# Tuning a nanobody against a glutamate ligase domain-containing protein

The target is a glutamate ligase domain-containing protein from Eubacteriales.

Target sequence: MPARIEVLRRHPLLLLDGCHNPDGAKMLAATLTRADFEENLVGVLGVLADKDYKDMLVRSGPCFAKIYTVTPNCPRALSAEELQKEARFHTDAEAADSVADAIRKAVDYADENNLAGVVVCGSLYLAAEARPLLLKEAEK

Starting nanobody, numbered sequentially along the chain: QVQLVESGGGLVQAGGSLRLSCAASGSNFRIHRMGWYRQAPGKQRELVAAILRNGKPSYADSVKGRFTLSRDNAKNTVYLQMNSLKPEDTAVYYCNVIARDEYWGQGTQVTVSS

Structure prediction before any mutation:
Amino acid sequence: MPARIEVLRRHPLLLLDGCHNPDGAKMLAATLTRADFEENLVGVLGVLADKDYKDMLVRSGPCFAKIYTVTPNCPRALSAEELQKEARFHTDAEAADSVADAIRKAVDYADENNLAGVVVCGSLYLAAEARPLLLKEAEK
Amino acid sequence: QVQLVESGGGLVQAGGSLRLSCAASGSNFRIHRMGWYRQAPGKQRELVAAILRNGKPSYADSVKGRFTLSRDNAKNTVYLQMNSLKPEDTAVYYCNVIARDEYWGQGTQVTVSS
């Protein structure tokens, strides 16, 4: 079952979303905007190369103060480096070496900057890989 | 709702310069990004330059070093200084603003003659 906007911890926020198209990114952004999280979150983003990730970034980018890009574990993945090239037009963006590394950096960055939390999104493959890591983080 | 007013387009010889401006107006709103796209005939619209609320600009590789984007946050206005213009820069240039939604200007023609 694909992950759709799953809140794993509220304070600080750990949120997982399996969105992989502009409509999904728009729904996520609408949800986050209603909760007053504009530019107050750290994103961990990974997408497949054949998705409209540029428009996804237009829709969700305003929610983030910082984005860590990752390469999902899928042959059709857009590399973290290629995604970072586009993401940098929307917010401060840094390619991460792995999903685990990105989550650790995102949590640390959010804490160091008093941000509301972390959102992991961009593909079902990323959601599946990230969910156990986020659950472990939520136990802390 | 956001309204965009673009100006500064026109015809210029290769090697010349133009300065585009785009002013955003409307009710109280937070602008996350302002920037410029361009579209040449028969080509897809492409992002040229964007500037974030913190003033950090980013540029497409094809214009880096020749174009400079700046933003006046008090006036919600961006300026695109286009230097060393080439015929390949000929396009309709569109102001783009991302706030709670995405907004587009009507476009202004830039024509660079050889």

Every complex here is modeled, and every binding outcome is a prediction, not a measurement.

## Round 1: R33G+R53N+S58R+D101N

Binder R33 hydrogen-bonds to target H90, while binder R53 and D101 form salt bridges with target E39 and R59, respectively. Binder S58 hydrogen-bonds to the backbone of target R88 and rests on F89.

Relative to the starting baseline, these substitutions greatly weaken the predicted association. The variant has no reliable pose and is dropped. Removing charge pairs while placing an arginine beside target R88 could be costly, but no single cause can be isolated.

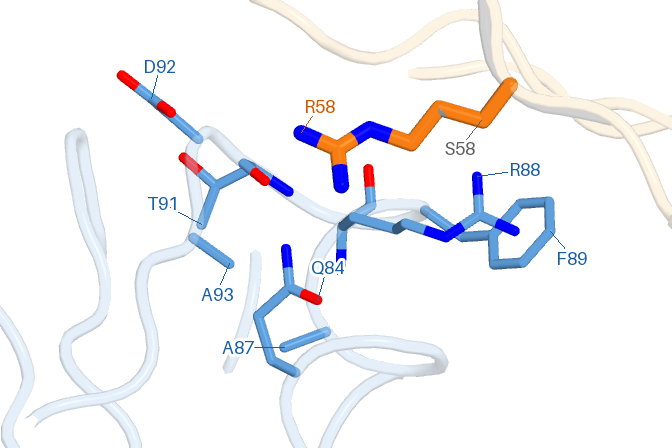
S58R overlaid on the baseline pose near target R88 and F89, with the old side chain gray, the new one orange and target residues blue. In every panel, a dashed line is a polar contact in that particular model; the description keeps to bonds found in a majority of the models.

## Round 2: H32S+I98V

In CDR1, binder H32 hydrogen-bonds to target E39 and lies against E39 and P62. In CDR3, binder I98 touches target V58.

Once H32S+I98V is in the sequence, affinity is expected to be much lower, so the baseline stays. The model cannot place the variant with confidence. Both side chains shrink, and serine probably cannot replace the histidine ring's combination of packing and hydrogen bonding.

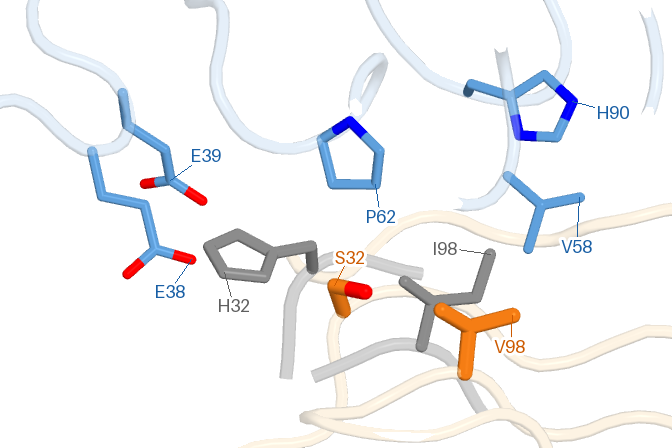
H32S+I98V, shown with target E39, V58 and P62.

## Round 3: F29Y+R30K+S58A+I98V

Binder F29 has no lasting target contact, and binder R30 pairs with target E39. Binder S58 still meets target R88 and F89, and binder I98 meets target V58.

With these substitutions, the modeled complex seems more tightly bound and becomes the baseline. Binder Y29 and K30 make no persistent contacts, A58 nestles against target R88 and F89, and V98 sits on target P62. Elsewhere, binder H32 gains a hydrogen bond to the backbone of target G61, binder A50 meets target F89, and binder R100 meets target T33.

Better overall packing may outweigh the lost polar contacts, though the credit is shared. Since I98V is tolerated here, H32S looks the likelier problem in round 2.

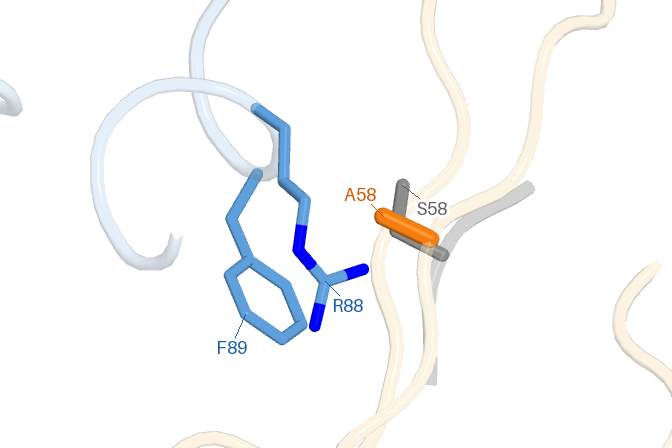
S58A beside target R88 and F89.

## Round 4: H32P+Y59M

Binder H32 now lies against target E39, G61 and P62, hydrogen-bonding to E39 and the backbones of G61 and H90. Binder Y59 bonds to target R88 through its own backbone.

The predicted annotation for H32P+Y59M is affinity-reducing, and the pair is discarded. Binder M59 keeps the backbone bond, which needs no particular side chain, but P32 holds no steady contact. Losing the histidine's network is the likely cause, and a new salt bridge from binder E102 to target R59 apparently fails to compensate.

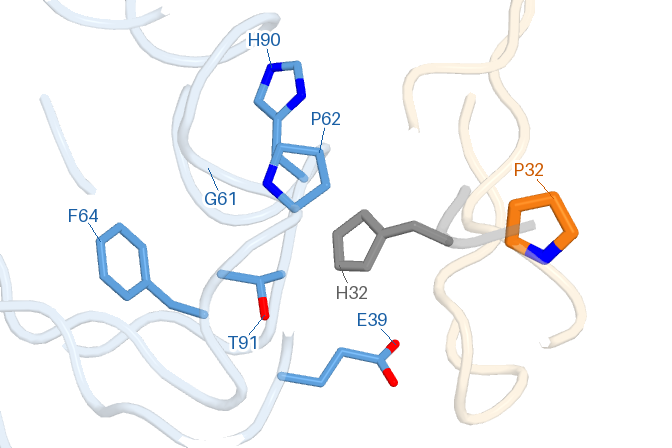
H32P among target E39, G61, P62 and H90.

## Round 5: R53S+P57T

Both positions lie in CDR2. Binder R53 forms a salt bridge with target E39, while binder P57 makes no regular contact.

Per the model, R53S+P57T probably enhances recognition of the target, and it is carried forward. Binder S53 hydrogen-bonds to target E39, and T57 grazes target R88. Binder K30 now forms a salt bridge with E39, binder H32 adds a hydrogen bond to target T91, and binder E102 is no longer close to the like charge of target D55. The small serine may leave room for the lysine, letting both engage the same glutamate.

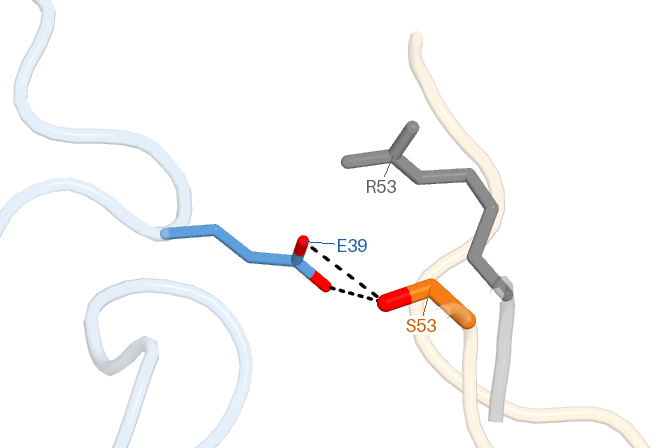
R53S next to target E39.

## Round 6: R33V+R100N

Binder R33 lies against target H90 and hydrogen-bonds to it and to the backbone of F89. Binder R100 touches target T33 and pairs with E38.

Relative to the baseline, R33V+R100N sharply weakens the computed association and is set aside. No dependable pose emerges. Valine cannot make side-chain hydrogen bonds and asparagine cannot form a salt bridge, so the pair may give up contacts at both sites without replacing them.

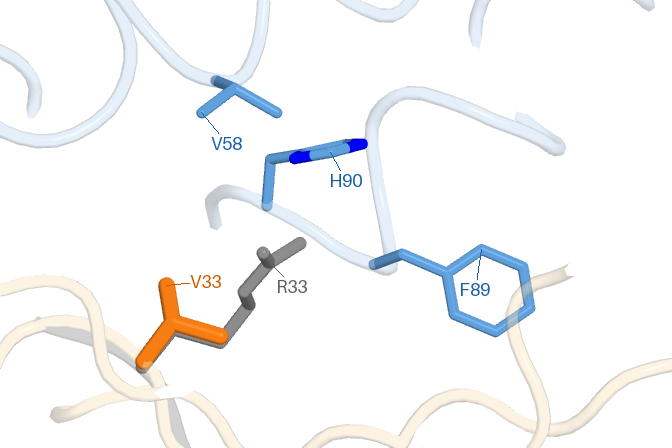
R33V overlaid on the baseline pose near target V58, F89 and H90.

## Round 7: R100G+E102V

Both substitutions fall in CDR3, where binder R100 meets target T33 and E38, and binder E102 only brushes target V58 and R59.

Once R100G+E102V is in the sequence, predicted affinity is lower, and the baseline holds. Binder G100 makes only glancing contact with target E38, as does V102 with target V58. Position 100 has more to lose, so removing its side chain is the more plausible cause.

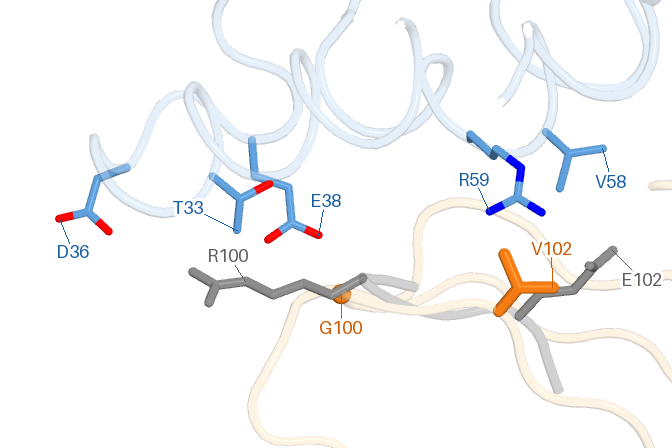
R100G+E102V with target T33, E38, V58 and R59.

## Round 8: R33I+S53R

Binder R33 engages target F89 and H90. Binder S53, which here reverts to arginine, hydrogen-bonds to target E39.

With R33I+S53R, the modeled complex seems far more loosely bound, and the pair is not kept. Its pose is uncertain. Isoleucine, like valine, is branched and nonpolar and may fit poorly beside target H90, while the restored arginine could compete with binder K30 for target E39.

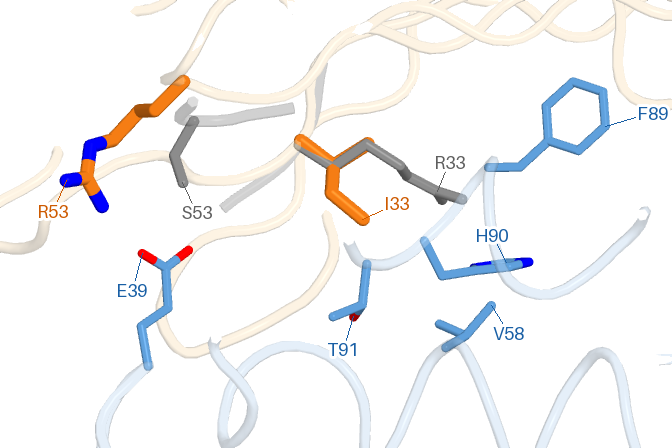
R33I+S53R overlaid on the baseline pose near target E39, F89 and H90.

## Round 9: Y29F+K56S

Binder Y29 lightly touches target E38. Binder K56 lies along target D92 and forms a salt bridge with it.

The computed annotation for Y29F+K56S is affinity-reducing, leaving the baseline in place. Binder F29 has no steady partner, S56 scarcely reaches target D92, and binder H32 loses its hold on target G61. The missing salt bridge is a likely cost, although losing the tyrosine hydroxyl may also matter.

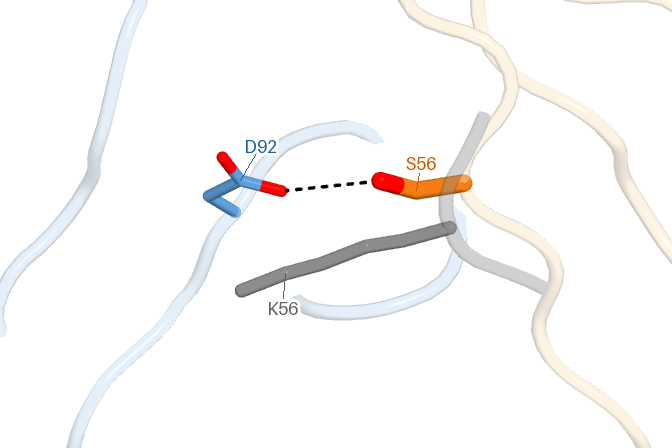
K56S beside target D92.

## Round 10: T57V+R100W

Binder T57 skims target R88, and binder R100 retains its contacts with target T33 and E38.

Per the model, T57V+R100W probably leaves recognition about the same, so the baseline is unchanged. Binder V57 has no lasting contact, W100 leans on target R34, and the backbone of binder K30 gains a hydrogen bond to target E38. The charge at position 100 appears dispensable when a large ring offers packing in exchange.

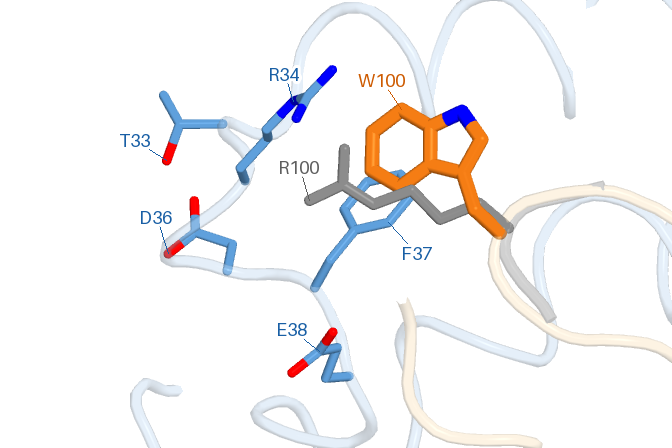
R100W among target T33, R34, F37 and E38.

## Round 11: R33S+R100Y

Binder R33 hydrogen-bonds to target H90 and the F89 backbone, while binder R100 touches target T33 and pairs with E38.

Relative to the baseline, R33S+R100Y strengthens the predicted association and is adopted. Binder S33 only grazes target F89 and H90, but Y100 settles against target F37. Binder Y29 now rests on target R34 and hydrogen-bonds to it, and binder L52 reaches target D92.

Aromatic packing along this target helix may more than repay the lost arginine contacts. Arginine is evidently not required at position 33, and a small polar residue may fit where branched ones do not. Neither substitution is tested alone.

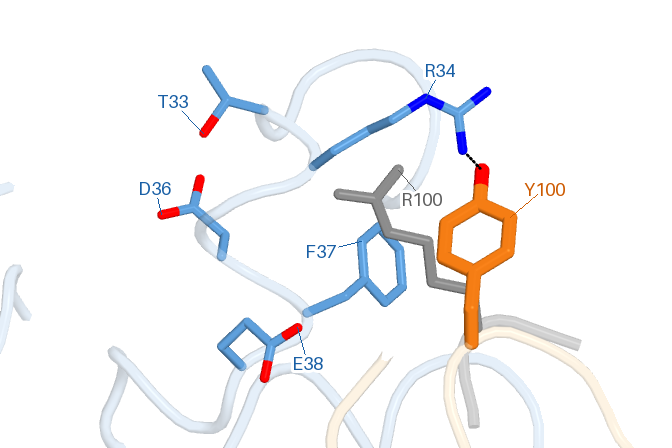
R100Y with target R34, F37 and E38.

## Round 12: Y29F+V98I

Both substitutions restore starting residues. Binder Y29 packs against and hydrogen-bonds to target R34, and binder V98 sits on target P62.

Once Y29F+V98I is in the sequence, affinity is expected to be far lower, and the baseline stands. The model finds no convincing pose. Phenylalanine lacks the hydroxyl that can bond to R34, and isoleucine may crowd the present fit at P62. The starting design accommodates both residues, so their effect seems to depend on context.

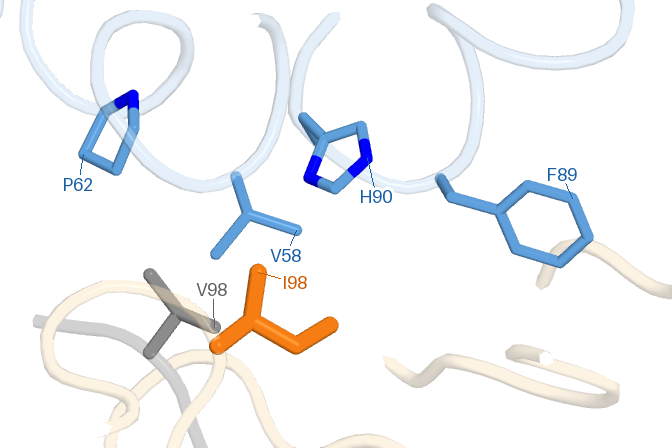
V98I near target V58 and P62.

## Round 13: Y29M+L52P+A58L+Y59W

Binder Y29 engages target R34, and binder L52 spans target H90, T91 and D92. Binder A58 lies against target R88 and F89, while the backbone of binder Y59 bonds to R88.

With these substitutions, the modeled complex seems much more loosely bound, and the variant is dropped. It has no trustworthy pose. Proline could distort CDR2, leucine may be too large for position 58, and methionine cannot reproduce the tyrosine's hydrogen bond. Their separate effects are unresolved.

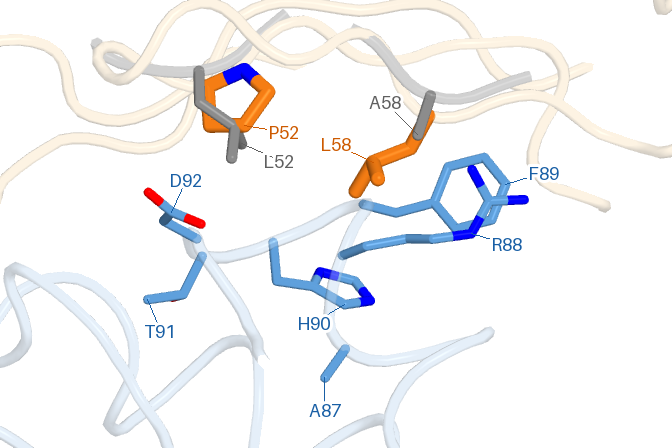
L52P+A58L overlaid on the baseline pose along target R88 to D92.

## Round 14: A58G+A99R+Y100L+E102K

Binder A58 contacts target R88 and F89. In CDR3, binder A99 brushes target P62, Y100 rests on target F37, and E102 rests on target V58.

The predicted annotation for this set is strongly affinity-reducing, so it is not retained. The variant cannot be placed reliably. Glycine removes a packing methyl group, leucine removes an aromatic ring, and the added positive charge may be unwelcome near target R59. Any of these could contribute.

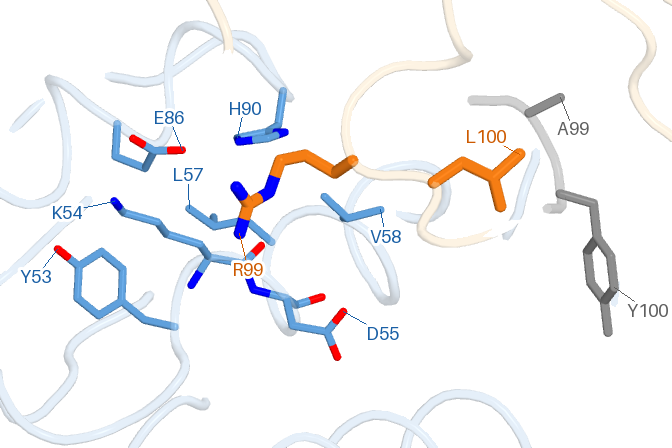
A99R+Y100L overlaid on the baseline pose, with target D55, L57, V58 and H90.

## Round 15: N28S+K30I+S53T+E102L

Binder N28 skims target E38. Binder K30 forms a salt bridge with target E39 and a backbone hydrogen bond to E38. Binder S53 also bonds to E39, and binder E102 touches target V58.

Per the model, this set probably impairs recognition severely, and the baseline remains. Binder L102 still meets target V58, but S28 and I30 have no steady contacts and T53 hardly reaches target E39. Binder Y29 also loses target R34, and binder H32 loses its bond to target G61. Weakening the grip on E39 plausibly unsettles CDR1 as a whole.

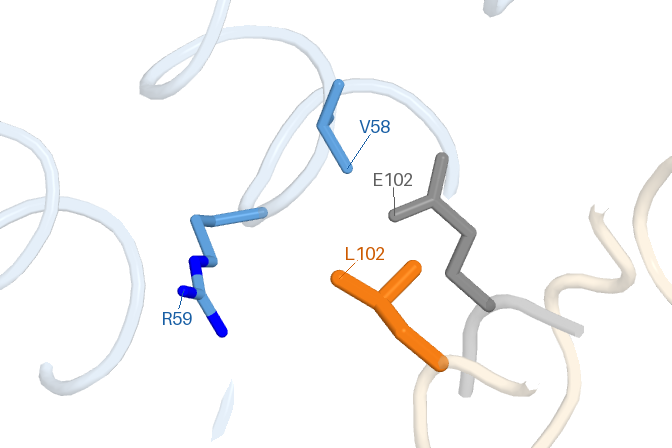
E102L beside target V58 and R59.

## Round 16: H32Y+V98E

Binder H32 is packed among target E39, G61, P62 and T91, with hydrogen bonds to E39, T91 and the backbones of G61 and H90. Binder V98 lies on target P62.

Relative to the baseline, H32Y+V98E greatly weakens the predicted association and is discarded. No well-defined pose results. Tyrosine may be too large for the histidine's site, and glutamate would put a charge against a nonpolar proline ring.

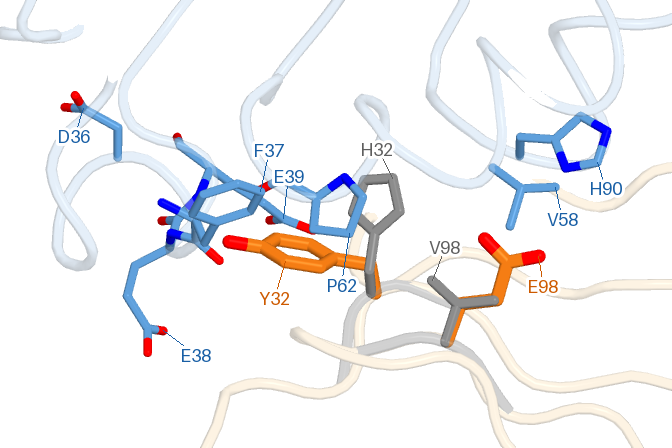
H32Y+V98E overlaid on the baseline pose near target E39, V58, P62 and H90.

## The resulting design

The best design is the round 11 baseline, which carries F29Y+R30K+R33S+R53S+P57T+S58A+I98V+R100Y. It is predicted to bind far better than the starting nanobody, and its interface is modeled with confidence.

Final sequence: QVQLVESGGGLVQAGGSLRLSCAASGSNYKIHSMGWYRQAPGKQRELVAAILSNGKTAYADSVKGRFTLSRDNAKNTVYLQMNSLKPEDTAVYYCNVVAYDEYWGQGTQVTVSS

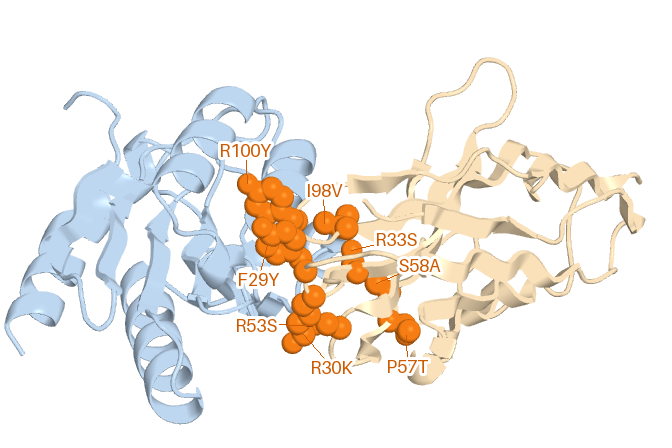
The whole final complex, with the target pale blue, the binder pale orange and the side chains that differ from the start as orange spheres.

## What this target wants from a binder

The predictions favor a polar network around target E39: histidine at binder position 32, lysine at 30 and a small serine at 53. The histidine also reaches target G61, P62, H90 and T91, and every variant replacing it fares worse.

Along the target helix bearing R34 and F37, the models favor tyrosines at binder positions 29 and 100, for hydrogen bonding and aromatic packing. A compact valine at binder position 98 suits target P62.

Across target R88 to D92, the favored arrangement has binder L47, A50 and a small A58 against F89, with the backbone of binder Y59 bonded to R88. Binder L52 lies along target H90 to D92, while binder N54 and the positively charged K56 engage D92.

The predictions argue against branched nonpolar residues at binder position 33, bulk or glycine at 58, charge at 98, a small side chain at 100, and giving up either lysine's salt bridge. Because every round changes several residues, these preferences are inferences from combinations, and they remain untested by experiment.